The target, a WXG100 family type VII secretion target from Actinoallomurus, poses the problem of covering a long, greasy helical surface while accommodating the histidines and charged groups scattered along it. A binder has to bury leucines, phenylalanines and methionine without stranding their polar neighbours.

Target sequence: MSDVIGGSPEQMQQLARIFGKHSQGLQALIKDLNGHTVNSDAIWKGDHATKFRASWQEAKASFDKMASALQEADRFIKSKAQSLDQWQH

Starting minibinder: MSKLSKEEIKKEIENFRRLAREGNMEKALEALEKLVEDMGGNEIIEKLASYLRSVVESYKGSEDEFARPFFYELFQLLAKFISNALEFILEEQ

Folding the sequences together gives this model.
Amino acid sequence: MSDVIGGSPEQMQQLARIFGKHSQGLQALIKDLNGHTVNSDAIWKGDHATKFRASWQEAKASFDKMASALQEADRFIKSKAQSLDQWQH
Amino acid sequence: MSKLSKEEIKKEIENFRRLAREGNMEKALEALEKLVEDMGGNEIIEKLASYLRSVVESYKGSEDEFARPFFYELFQLLAKFISNALEFILEEQ
């Protein structure tokens, strides 16, 4: 019944920290790349610049969804670990 | 720097893209790290490669069936954007 996430409460908390770390890392990367793309609007023009910015916008949408999913997974695993710990002391 | 032609670097980008699509994360990461060197080091691509390495390491360190699909999908999203970004950088040279 709980086979979706295996291991002890301690192992689950360690996994949650990994998800949280990657969510924060991805969010920081998105912010950095988005700032770089915006700053380039004034100085990089042409067909290649337009295509890069379009590619970035598509990628950003996917990265935002993934960062949210990683954050939700972090919260979910922490909640499961707390529930399991209550039963196992 | 390197005497690699634009066409030779394009082939390296396609090799990276192919390895990533095949799910061969370690070989894809190796191919990407070689590309970073061959293209003369781009700070943004270096940051992306470093993050991709951390994702691959988390995938390898996890045997949890819940965790691996998240890291695999993240790897695929990163690899797709990186390969596209490399081509755009190459076309500007």

All structures and binding changes here come from prediction, not from experiment. The binder meets the target with its third and fourth helices and the loop between them. Each step alters the reference, the best binder so far, which is initially the starting design.

Step 1 is Leu77→Phe, in the fourth helix, where the leucine rests against target Ser62, Phe63 and Met66. The variant is predicted to bind far more weakly and is dropped. No reliable complex emerges, so one can only suspect that the ring is too large for the space.

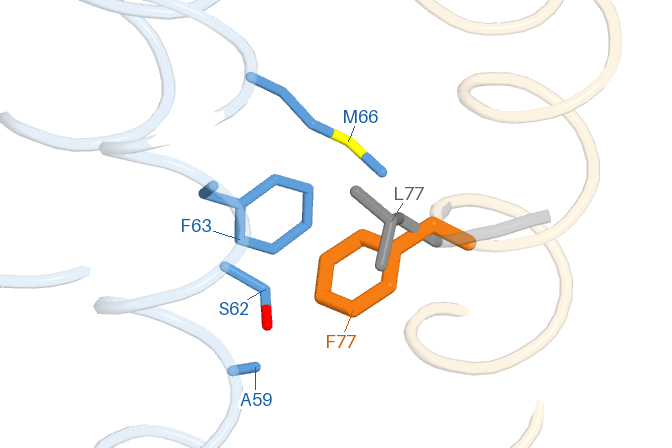
Leu77→Phe beside target Ala59, Ser62, Phe63 and Met66, with the old side chain gray, the new one orange and the target blue. Dashes in these pictures mark polar contacts in a single prediction; the text counts only contacts that most of the models share.

Step 2 combines Leu48→Ile, Glu73→Asp and Glu92→Pro. The old residues touch, respectively, target Leu29, Met66, and Trp44 and His48, the last through a hydrogen bond. The set is predicted to be harmless but no improvement, so the reference stays. Ile48 adds target Leu33, while Asp73 and Pro92 only graze their partners, and the backbone of binder Glu91 now bonds to target His48. Gains and losses may cancel.

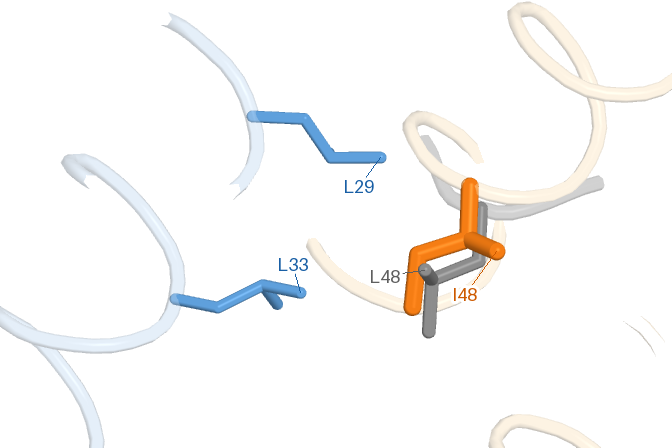
Leu48→Ile with target Leu29 and Leu33.

Step 3 makes Glu92→Val alone, again replacing the residue that meets target Trp44 and His48. Predicted binding is essentially unchanged, and the glutamate stays. Valine merely brushes the histidine, which suggests that this hydrogen bond at the binder's tip contributes little.

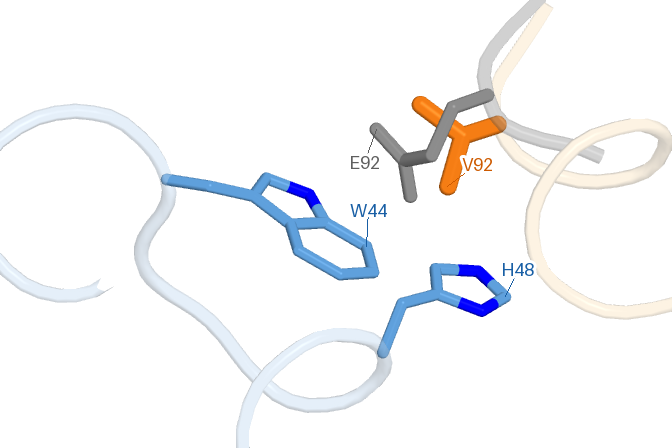
Glu92→Val with target Trp44 and His48.

Step 4 brings Ser58→Arg, Leu74→Ile and Phe88→Leu. The serine hydrogen-bonds to target His22, the leucine touches target Leu26 and Met66, and the phenylalanine covers target Lys51, Phe52 and Ser55. This is a poorer predicted binder and is set aside. The three positions lose His22, Met66 and Ser55 respectively, and the binder moves, breaking its Lys47 salt bridge to target Asp32. No single replacement can be blamed.

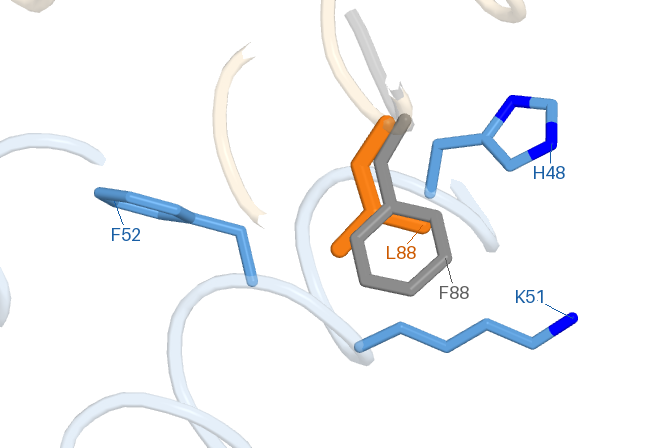
Phe88→Leu near target His48, Lys51 and Phe52, with the old binder superposed on the new pose.

Step 5 tries Asp64→Asn, Glu73→Leu and Leu74→Met. Loop residue Asp64 lies against target Leu15, while the other two share target Met66 and Leu74 also reaches target Leu26. The variant underperforms in silico and is discarded. Asn64 gains a hydrogen bond to the backbone of target Ile5, Leu73 keeps Met66, and Met74 trades Leu26 for target His22 and Leu70. Elsewhere, binder Phe66 loses target Phe19, so the new side chains may disturb the existing fit.

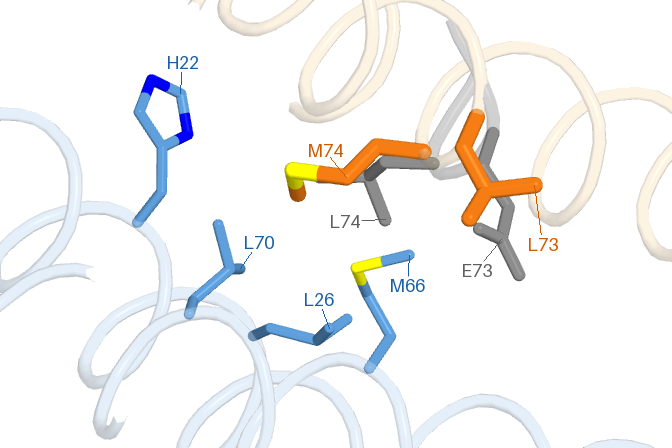
Leu74→Met and Glu73→Leu with target His22, Leu26, Met66 and Leu70.

Step 6 is Lys47→Leu, in the third helix, removing the salt bridge to target Asp32. It is predicted to bind more tightly and becomes the reference. The leucine only skims target Leu29, Asp32, Leu33 and His36, but binder Glu43, Ile44 and Leu48 gain contact with target His36, Phe52 and Leu33 respectively. An exposed salt bridge is often worth little against water, and a nonpolar side chain probably lets this stretch of helix settle better.

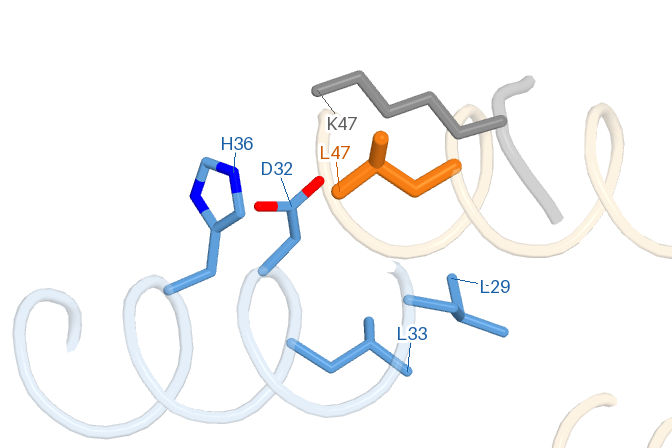
Lys47→Leu with target Leu29, Asp32, Leu33 and His36.

Step 7, Ser58→Asn, replaces the hydroxyl that bonds to target His22. It is expected to hurt badly, and serine is retained. Asparagine finds no lasting partner, and contacts rearrange as far away as target His36, which binder Glu43 and Ile44 both release. The small serine seems to help hold the helix in register.

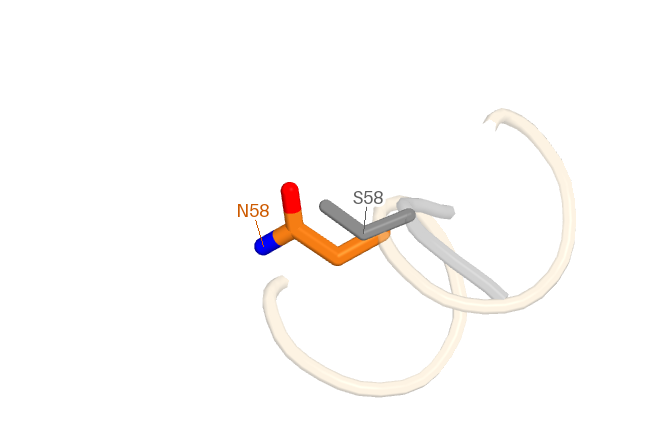
Ser58→Asn, with the old binder superposed on the new pose and no target residue near enough to draw.

Step 8, Leu52→Arg, changes a third-helix residue with no consistent contact with the target. The result is a much poorer predicted binder and is rejected. Arginine makes no stable contact either, yet the binder is displaced and its Tyr51 loses a hydrogen bond to the backbone of target His22. The leucine may support the binder's own fold, where a charge would be disruptive.

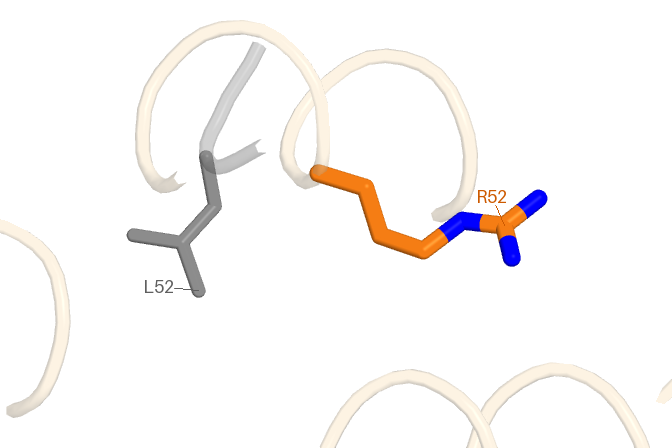
Leu52→Arg, with the old binder superposed on the new pose and no target residue within drawing range.

Step 9 is Ser54→Thr, at a position just grazing target His22. The added methyl group is predicted to be very harmful, so the reference is unchanged. The complex cannot be modelled with confidence, and the serine's slight contact does not explain so large an effect.

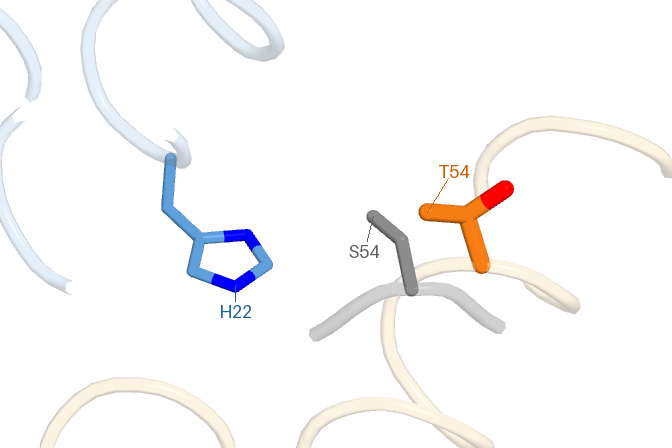
Ser54→Thr beside target His22.

Step 10, Leu77→Val, shortens the side chain lying against target Phe63 and Met66. It underperforms severely in silico and is not kept. Valine still reaches both partners, but binder Phe66 and Phe70 lose target Ile77 and Ala73 respectively. With phenylalanine also disfavored, leucine's particular shape may set how the fourth helix sits.

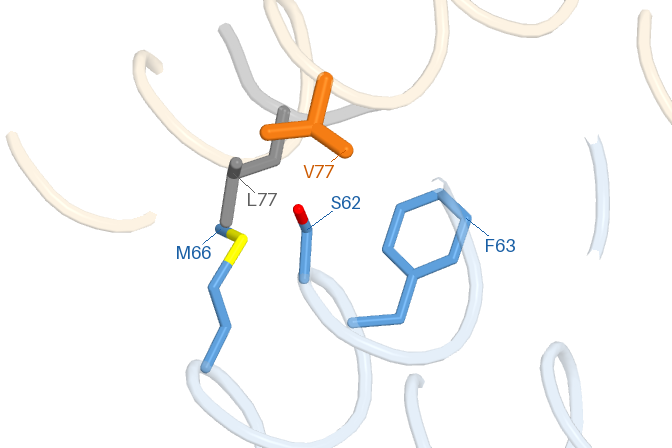
Leu77→Val with target Ser62, Phe63 and Met66.

Step 11 combines Asp64→Asn, Glu73→Gln and Leu74→Glu, at the positions touching target Leu15, Met66, and Leu26 with Met66. This variant outperforms the reference in silico and takes its place. Asn64 again bonds to the backbone of target Ile5, Gln73 keeps Met66, and Glu74 hydrogen-bonds to target His22 while its aliphatic stem stays against Met66. Since Asn64 also appeared in step 5, it is no guarantee of improvement. A polar partner for the histidine is a plausible source of the gain, though that replacement is never tested alone.

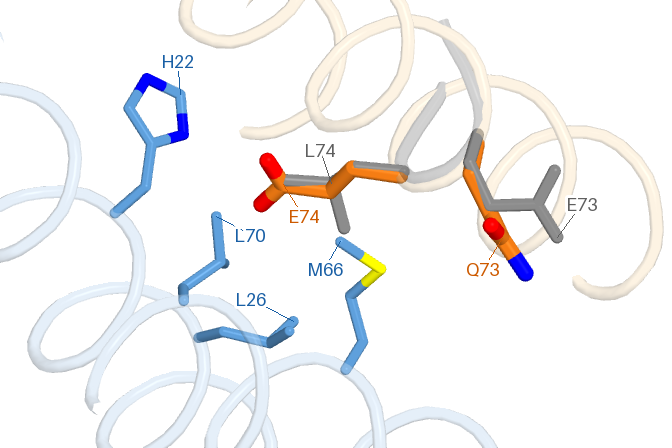
Leu74→Glu and Glu73→Gln with target His22, Leu26, Met66 and Leu70.

Step 12 is Tyr51→Glu. The tyrosine lies across target Gly25, Leu26 and Leu29 and hydrogen-bonds to the backbone of target His22 and Leu26. The variant is predicted to bind much more weakly and is abandoned. Glutamate retains only Leu29. A glycine leaves a flat patch on a helix that suits a ring, and a carboxylate can presumably neither cover it nor donate a bond to a backbone carbonyl.

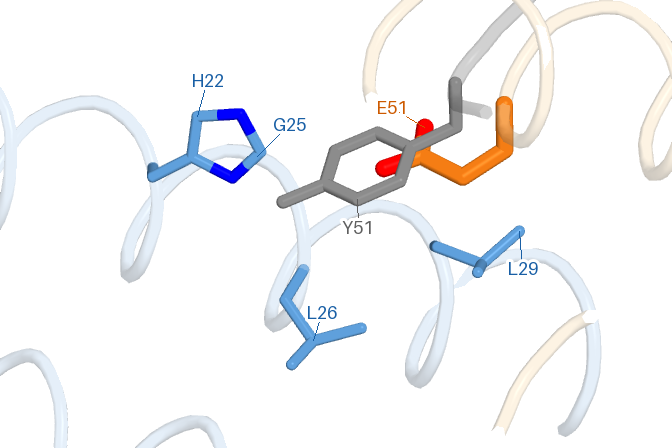
Tyr51→Glu with target His22, Gly25, Leu26 and Leu29.

Step 13 brings Ala31→Val, Ser54→Ile and Glu92→Ser. Ala31 lies in the second helix, clear of the target, Ser54 brushes target His22, and Glu92 touches target Trp44 and bonds to the backbone of target His48. Together they are expected to help, and all three enter the reference. Ser92 hydrogen-bonds to Trp44, and binder Glu43 gains a bond to target His36, while Val31 and Ile54 add no real contact. The new bonds may be responsible, but the credit cannot be divided. Isoleucine's acceptance also argues against bulk or branching as the problem with threonine at 54.

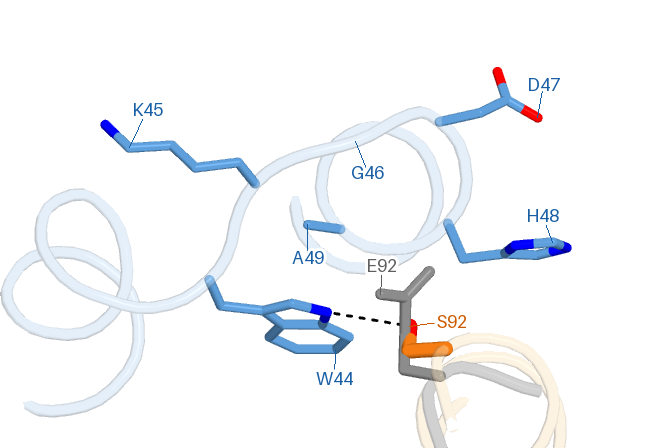
Glu92→Ser beside the target stretch from Trp44 to Ala49.

Step 14 makes Glu43→Ile, Ser58→Asp and Phe70→Leu. The first two hydrogen-bond to target His36 and His22 respectively, and the ring covers target Phe19, Met66, Leu70 and Ala73. The combination is predicted to be severely harmful and goes no further. No trustworthy arrangement is found, and any of the three could be responsible, although serine 58 has already proved sensitive on its own.

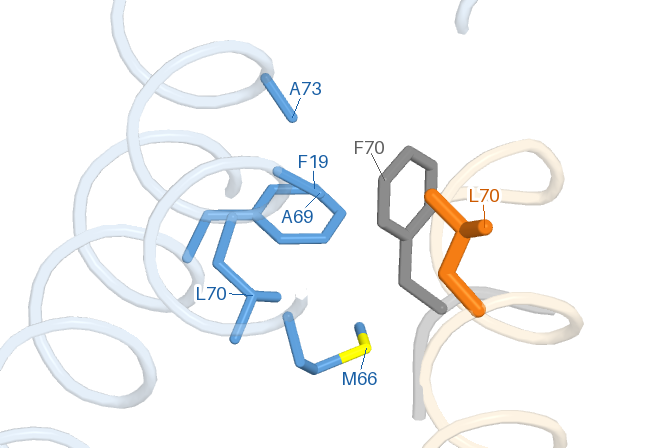
Phe70→Leu near target Phe19, Met66, Ala69, Leu70 and Ala73, with the variant superposed on the earlier pose.

Step 15, Leu77→Ala, trims the residue touching target Ser62, Phe63 and Met66. It is a far poorer predicted binder, and leucine stays. Alanine reaches only Met66, and binder Tyr51 and Phe66 lose contacts too. A gap here probably loosens the wider interface, consistent with a need for leucine's size and shape.

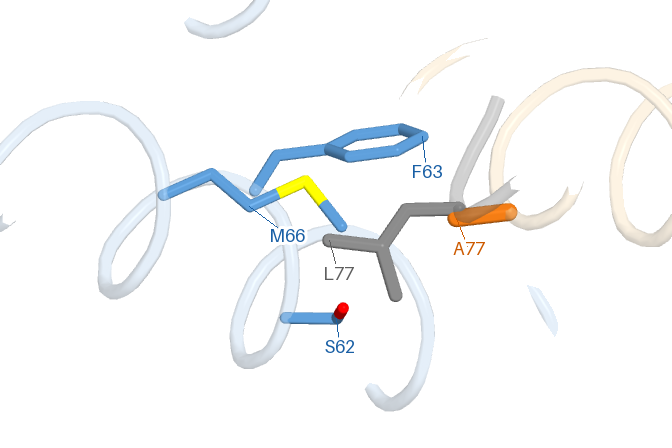
Leu77→Ala with target Ser62, Phe63 and Met66.

Step 16 combines Tyr51→Arg, Phe70→Leu and Asn84→Ile. The tyrosine spans target His22 to Leu29, the phenylalanine covers target Phe19, Met66, Leu70 and Ala73, and the asparagine skims target Ser55. The set is expected to hurt greatly and is not adopted. Arg51 preserves much of the tyrosine's footprint, binder Leu70 no longer reaches target Leu70 or Ala73, and Ile84 adds nothing. Losing two aromatic rings is a likely cause, though not an isolated one.

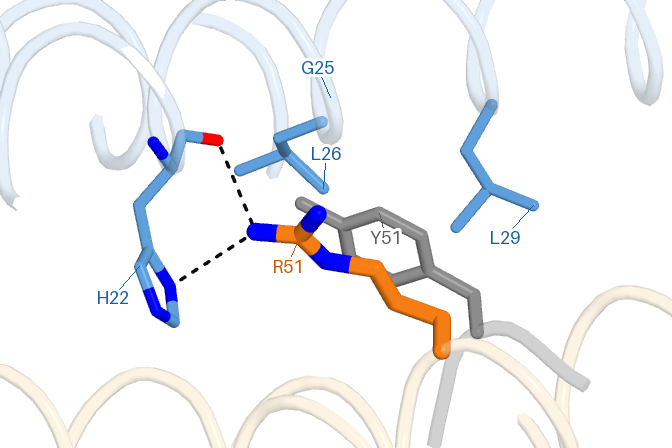
Tyr51→Arg with target His22, Gly25, Leu26 and Leu29.

The best design is therefore the reference from step 13, carrying Ala31→Val, Lys47→Leu, Ser54→Ile, Asp64→Asn, Glu73→Gln, Leu74→Glu and Glu92→Ser. Its interface is modelled confidently, and it is predicted to bind far more tightly than the start.

Final sequence: MSKLSKEEIKKEIENFRRLAREGNMEKALEVLEKLVEDMGGNEIIELLASYLRIVVESYKGSENEFARPFFYQEFQLLAKFISNALEFILESQ

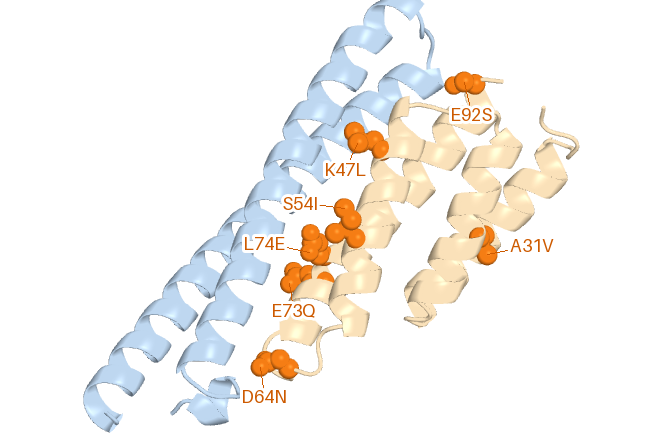
The final complex, with the target pale blue, the binder pale orange and side chains that differ from the start as orange spheres.

For this target, the predictions favor a closely fitted hydrophobic core with polar partners for the histidines. The binder's core needs leucine at 77 against target Phe63 and Met66, and tyrosine at 51 over target Gly25. Phenylalanines at binder positions 66, 70, 71, 81 and 88 complete the modelled surface, though none is tested alone. Target His22 is best served by a small serine at 58 and, less certainly, glutamate at 74. Near target Leu29 and Leu33, leucine at 47 is preferred to a salt-bridging lysine, while position 92 tolerates varied side chains. The replacements to avoid are those that resize Leu77, enlarge Ser58, put a charge at 51 or 52, or place threonine at 54.